# Substitutions in a nanobody designed against a bacterial DUF503 protein

The target was a bacterial DUF503 domain-containing protein, possibly represented by a single domain. The nanobody (VHH) was modelled at a site formed by one face of a helix and the adjoining β-sheet edge.

Target sequence: MVVASQTWELSLHGCASLKQKRSVIRSLRDRLRSKFNVSVAETGLQDVHARALLTIAVVSSDGRLVQSVLDKADRLVEEHGVATIVRVDREVY

Starting nanobody: QVQLQESGGGLVQAGGSLRLSCTASGRIAAIYQIGWFRQAPGKDREFVAAILWSGSYTDNAGSVKGRFTISRDNAKNTVYLQMNSLKPEDTAVYYCAAANRNSYYDPEEYKYWGQGTQVTVSS

Folding the sequences together gives this model.
Amino acid sequence: MVVASQTWELSLHGCASLKQKRSVIRSLRDRLRSKFNVSVAETGLQDVHARALLTIAVVSSDGRLVQSVLDKADRLVEEHGVATIVRVDREVY
Amino acid sequence: QVQLQESGGGLVQAGGSLRLSCTASGRIAAIYQIGWFRQAPGKDREFVAAILWSGSYTDNAGSVKGRFTISRDNAKNTVYLQMNSLKPEDTAVYYCAAANRNSYYDPEEYKYWGQGTQVTVSS
């Protein structure tokens, strides 16, 4: 059994308000949940409109599957286009 | 933890080729990227090449660009450094390293290190 998380620190250059940020983050969250069997949450910087911490968590009996999900999720976030990845932290529990 | 094992080093004539391997074991799901570094006697450790564990992005130091290629075999948890057109100045101990975060060039961002493999290029 493997449990893992990945947190992205995102820069949201185009967001001028928390309302605009919430729309971007909702879109990312919805897409991640749609494509992957993961739990997703904004986990920090909630009051900062130009930045966000977004975290996913995944569990599987197969560590290769976990790694594949994390890698594909990373590409999804990178390719989204509205947010820039500043930092990535991957953890396995 | 993550364990890394290098192999493929040795003695080669200038102009020759070697392929280094770095095999990861343990908690490999934690790996975000792999880097190759080298250290010649009396010099600081130098960035050579890096690859995201996904294989989706690679980068090389300017001094080896066009001569060295980093790649990954998804099935074997192994990263390769193909070294072509070797020069005496490529002589060094080569290390592979793994990080759980994005950092291509900074050795201090890499948490896990192999023991190194010697590459010697004779003129």

Numbering is sequential along each chain, not by an antibody scheme, and residues belong to the nanobody unless marked as the target's. The target helix presented Q67, D71, D74, R75 and E78, and the target strand beside it presented V86 to V92. CDR2 faced the helix, CDR3 followed the strand, and CDR1 spanned both.

All structures and effects on binding were computed, not measured. Each mutant was made from, and compared with, the best design so far, termed the reference.

## CDR2 and CDR1 beside the helix

The L52R mutant ranked better than the starting design and became the reference. L52 had made no consistent contact, whereas R52 formed salt bridges with target D74 and E78. A long, positive side chain probably suited this acidic stretch of helix. Elsewhere, R27 gained packing against target V92.

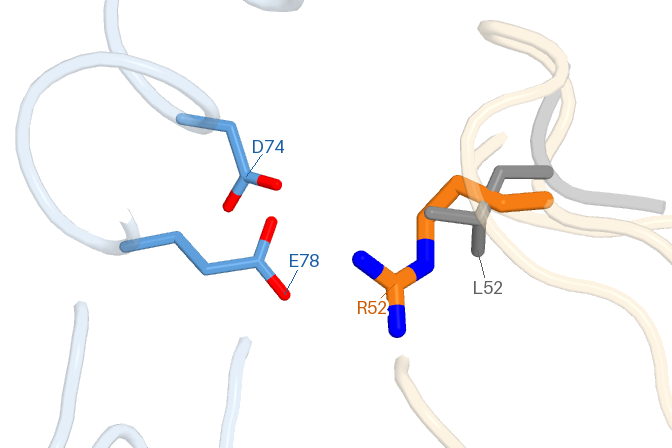
L52R, with the old side chain in gray, the new one in orange, and target D74 and E78 in blue. Throughout, dashed lines are the polar contacts of just the one model drawn; the description keeps to bonds found in a majority of the models.

I28G together with I31A ranked far worse. The isoleucines had hydrogen-bonded through their backbones to target Q67 and R90, respectively, but the mutant could not be placed reliably on the target. The smaller residues may have left CDR1 less well ordered.

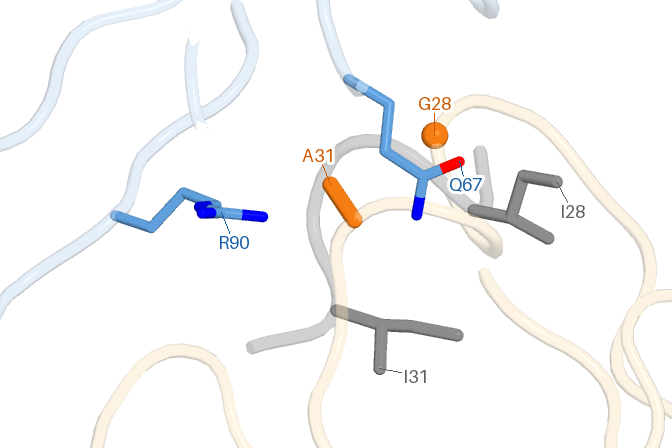
I28G and I31A laid onto the reference pose, with target Q67 and R90.

On its own, I31A was expected to give a weaker binder. A31 kept the backbone hydrogen bond to target R90, and I28 and A29 gained contacts. However, R52 lost its salt bridge to target D74, and W53 and N102 lost packing against target Q67 and V88, respectively. The isoleucine may therefore have supported the surrounding loops.

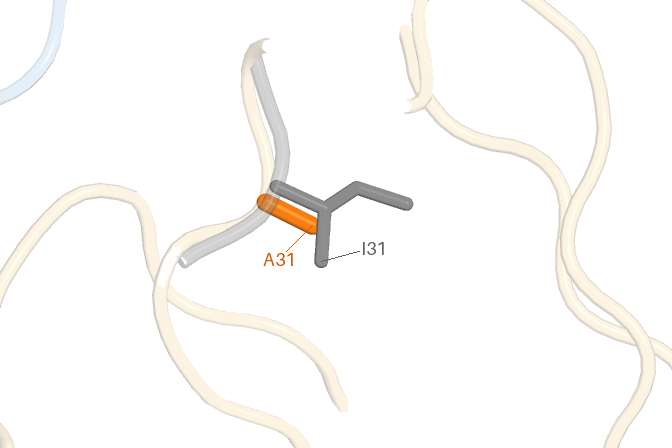
I31A, with no target residue near enough to be drawn.

## CDR1, CDR3 and the edge strand

A mutant carrying Y32V and N100E ranked far worse and yielded no dependable model of the complex. Y32 had hydrogen-bonded to target D74 and rested against target V88, while N100 had bonded to target R90 and E91. Valine lacks tyrosine's reach and hydroxyl, and glutamate could have been repelled by target E91, but these effects were not separated.

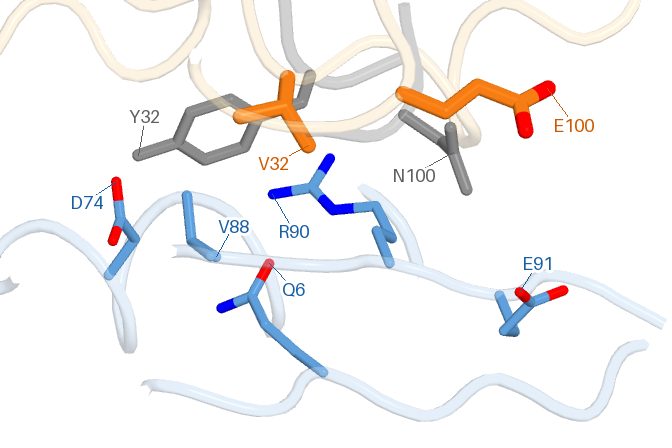
Y32V and N100E, with target Q6, D74, V88, R90 and E91.

Combining R27M with I34M was expected to produce a stronger binder, and both were carried forward. M27 still lay against target V92, a reasonable partner for a nonpolar side chain, but lacked the arginine's hydrogen bond to the backbone of target Y93. Position 34 made no consistent contact before or after, and R52 lost its salt bridge to target D74. The contacts did not explain the gain.

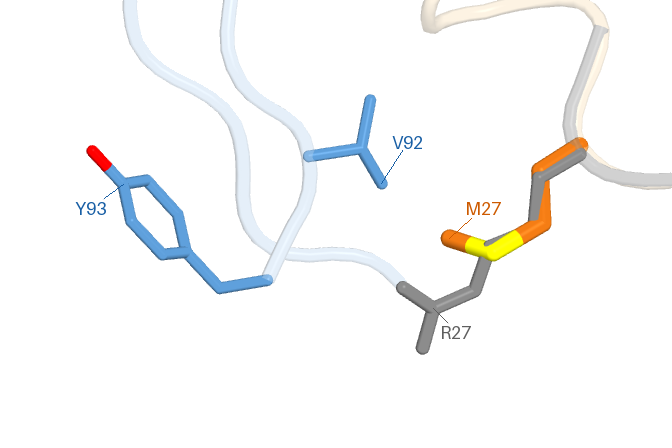
R27M, with target V92 and Y93.

The I31W and N100L mutant ranked far worse, and its position on the target was uncertain. In the reference, both residues had backbone hydrogen bonds to target R90, and the N100 side chain also bonded to target R90 and E91. Leucine cannot make such side-chain bonds, and tryptophan may have been too bulky for position 31.

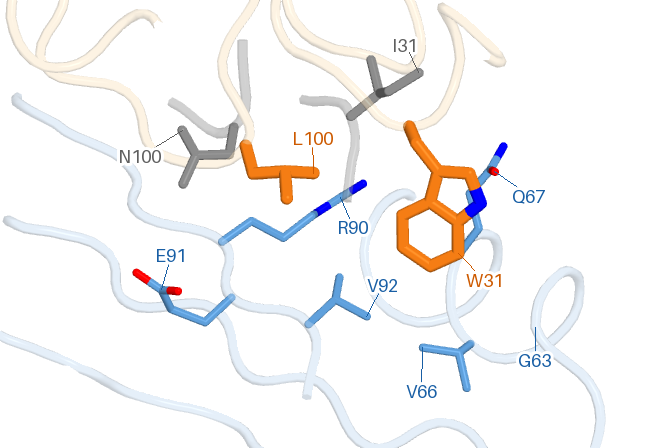
I31W and N100L, with target residues including V66, Q67, R90 and E91.

With A29R, the nanobody was expected to be a weaker binder. Like alanine, the arginine lay against target Q67, but it also brought a positive charge near target R64. W53 lost its packing against target Q67, while R52 regained its salt bridge to target D74. Repulsion or crowding plausibly outweighed that recovery.

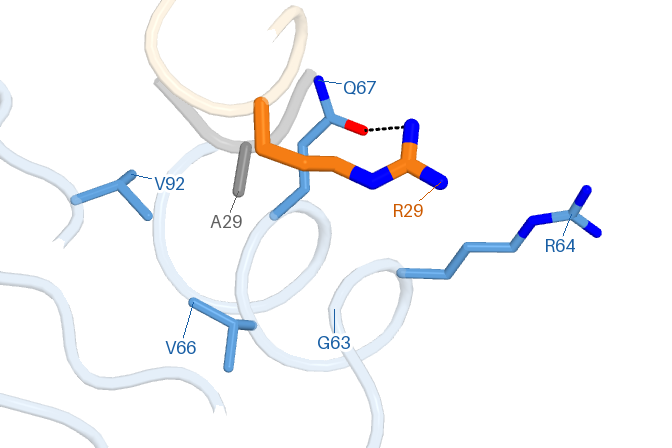
A29R, with target G63, R64, V66, Q67 and V92.

I28T paired with A30W ranked better, giving a new reference. T28 hydrogen-bonded to target Q67 through its side chain, replacing the isoleucine's backbone bond and packing. W30 kept the alanine's contact with target V92 while offering a broader nonpolar surface. A29 gained a backbone hydrogen bond to target R90, and N100 packed against that residue, although framework R72 came near the like-charged target R75. Either substitution, or both, could have produced the gain.

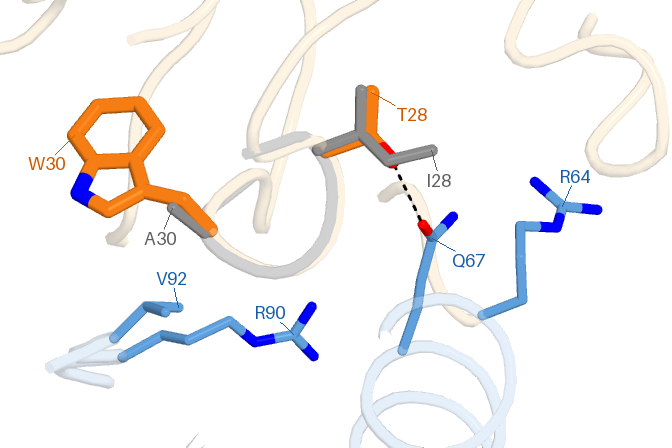
I28T and A30W, with target R64, Q67, R90 and V92.

## Polar contacts across the helix and strand

The S54E substitution ranked worse. Serine had sat against target D71. Glutamate kept that contact and added a salt bridge to target R75, but placed its negative charge beside target D71. The repulsion probably cost more than the salt bridge returned.

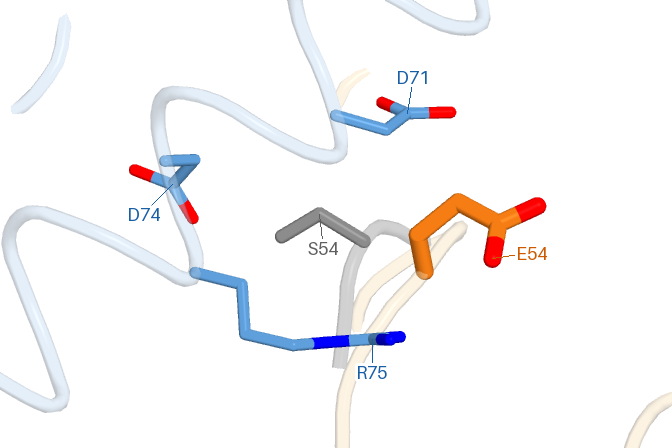
S54E, with target D71, D74 and R75.

T28L with N102R was expected to give a far weaker binder. L28 bonded to target Q67 only through its backbone. N102 had hydrogen-bonded to the backbone of target V86 and V88 and lain against target R87 and V88. R102 stayed in contact with target V88 but gave up target V86 and R87, reaching target I85 and forming a salt bridge with target E78. The short amide may have fitted the strand edge better, although neither substitution was tested alone.

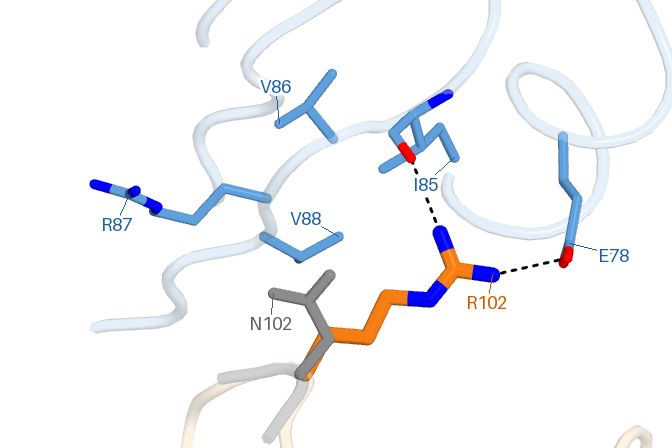
N102R, with target E78 and I85 to V88.

Introducing Y32F and R101Y together gave a mutant that ranked far worse. F32 still lay against target D74 and V88, but lost the hydrogen bond to target D74 and the contact with target Q6. Y101 packed against target R87 and D89, removing a like-charge pairing with the former but also a salt bridge with the latter. E109 lost its salt bridge to target R87, and N102 its packing against target V88. Aromatic packing apparently did not compensate for the lost polar bonds.

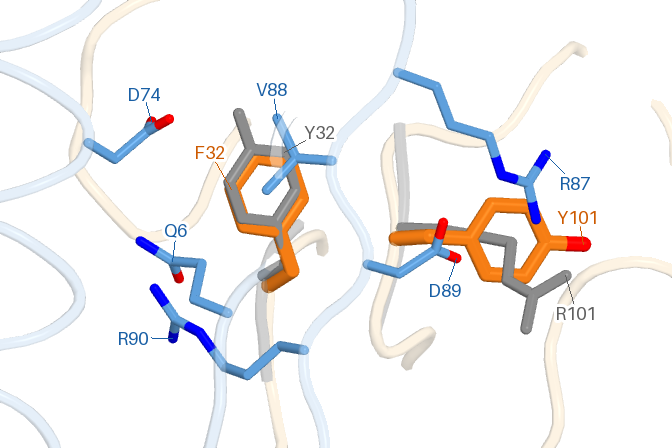
Y32F and R101Y, with target Q6, D74 and R87 to R90.

The A29N and N100S mutant was expected to be a much weaker binder. N29 bonded to the backbone of target G63, while the alanine's backbone bond to target R90 disappeared, as did the bond from T28 to target Q67. S100 preserved the asparagine's contacts with target R90 but no longer reached target E91. A shifted CDR1, the shorter side chain at position 100, or both may have been responsible.

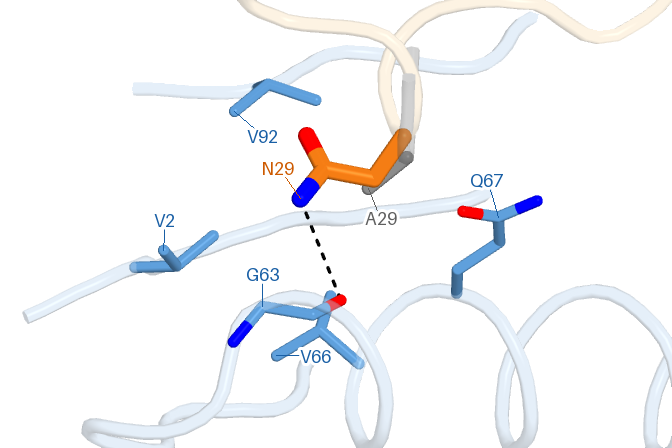
A29N, with target V2, G63, V66, Q67 and V92.

## The CDR2 tip and neighbouring CDR1

W53L combined with S56G ranked better, and this mutant became the reference. W53 had only grazed target Q67 and D71, and L53 grazed just the latter. S56 had marginal contact with target R75, whereas G56 had no lasting partner. Y32 gained packing against target R90, and E109 lost its salt bridge to target R87. These contacts offered no clear explanation, though the loop may have adopted a more favorable shape.

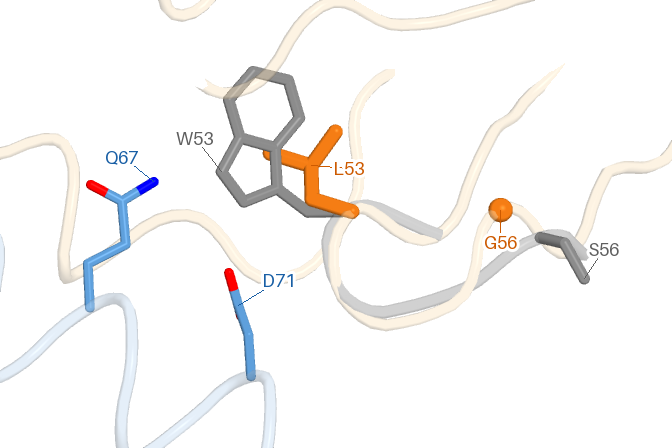
W53L and S56G, with target Q67 and D71.

The mutant bearing A29I and L53Y ranked far worse, with no trustworthy placement on the target. A29 had fitted against target Q67 while bonding through its backbone to target R90, and L53 had been peripheral. Crowding at position 29 would agree with the arginine and asparagine results, but the tyrosine could also have contributed.

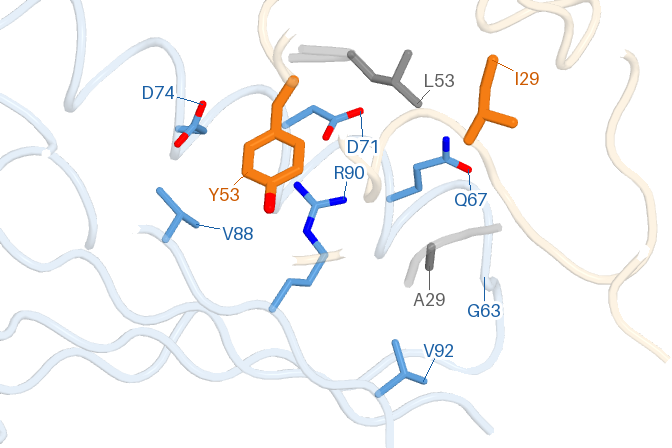
A29I and L53Y laid onto the reference pose, with target residues including Q67, D71 and R90.

M27Y and G55W together were expected to yield a weaker binder. Y27 lost the methionine's contact with target V92. W55 lay against target R75 and E78, where glycine had only brushed the former, and N102 lost packing against target V88. The added helix contact seemingly failed to offset the losses along the strand.

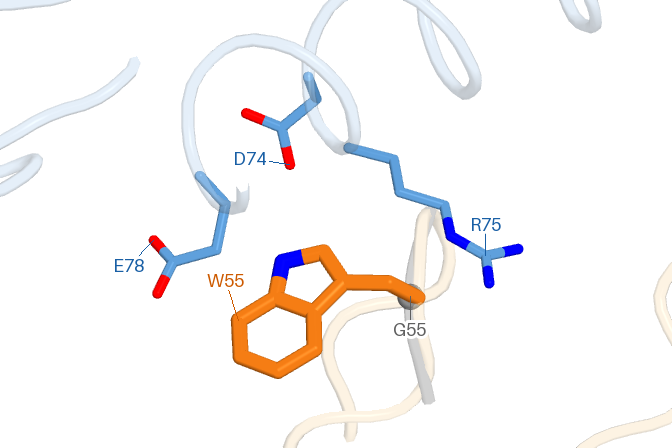
G55W, with target D74, R75 and E78.

The combination of T28G and I31A ranked worse. G28 lacked the threonine's hydrogen bond and scarcely reached target Q67, while A31 retained the backbone bond to target R90. A29 gained contact with target V66, but M27 and Y32 lost packing against target V92 and R90, respectively, and framework N77 lost its hydrogen bond to target Q67. As with I31A alone, the scattered losses suggested a less well supported CDR1.

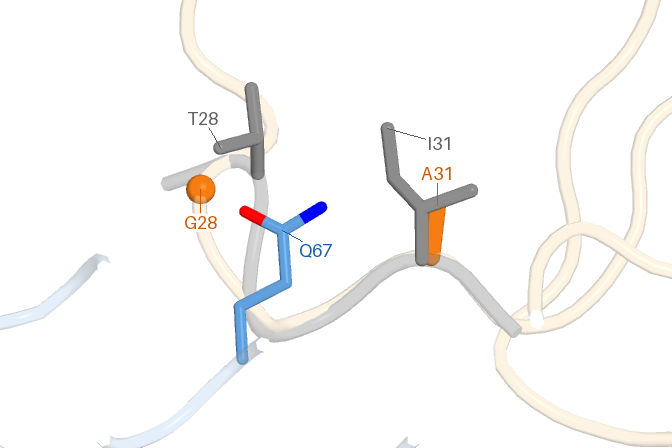
T28G and I31A, with target Q67.

## The interface as a whole

The best design was the reference established by W53L and S56G, which also carried R27M, I28T, A30W, I34M and L52R. It ranked far better than the starting nanobody, and its interface was predicted with confidence.

Final nanobody: QVQLQESGGGLVQAGGSLRLSCTASGMTAWIYQMGWFRQAPGKDREFVAAIRLSGGYTDNAGSVKGRFTISRDNAKNTVYLQMNSLKPEDTAVYYCAAANRNSYYDPEEYKYWGQGTQVTVSS

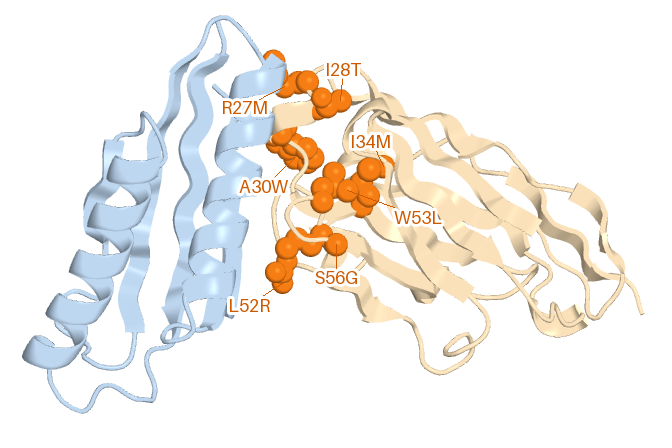
The final complex, with the target in pale blue, the nanobody in pale orange, and side chains that differ from the start as orange spheres.

Along the strand, the predictions favored polar CDR3 residues: asparagines at 100 and 102 to hydrogen-bond with the target backbone, and arginine at 101 to pair with target D89. At the helix, they favored arginine at 52 opposite target E78, the only gain traced to a single substitution, and hydroxyl-bearing T28, Y32 and S54 for target Q67 and D74. The preferred design also had nonpolar M27 and W30 against target V92, a small alanine at 29, isoleucine at 31, and leucine and glycine at the peripheral positions 53 and 56.

The predictions disfavored a negative charge at 54 beside target D71, arginine at 29 near target R64, and alanine at 31. Paired substitutions further argued against other large residues at 29, tryptophan at 31, and giving up the polar bonds of positions 28, 32 and 100 to 102, even in exchange for new packing or a salt bridge.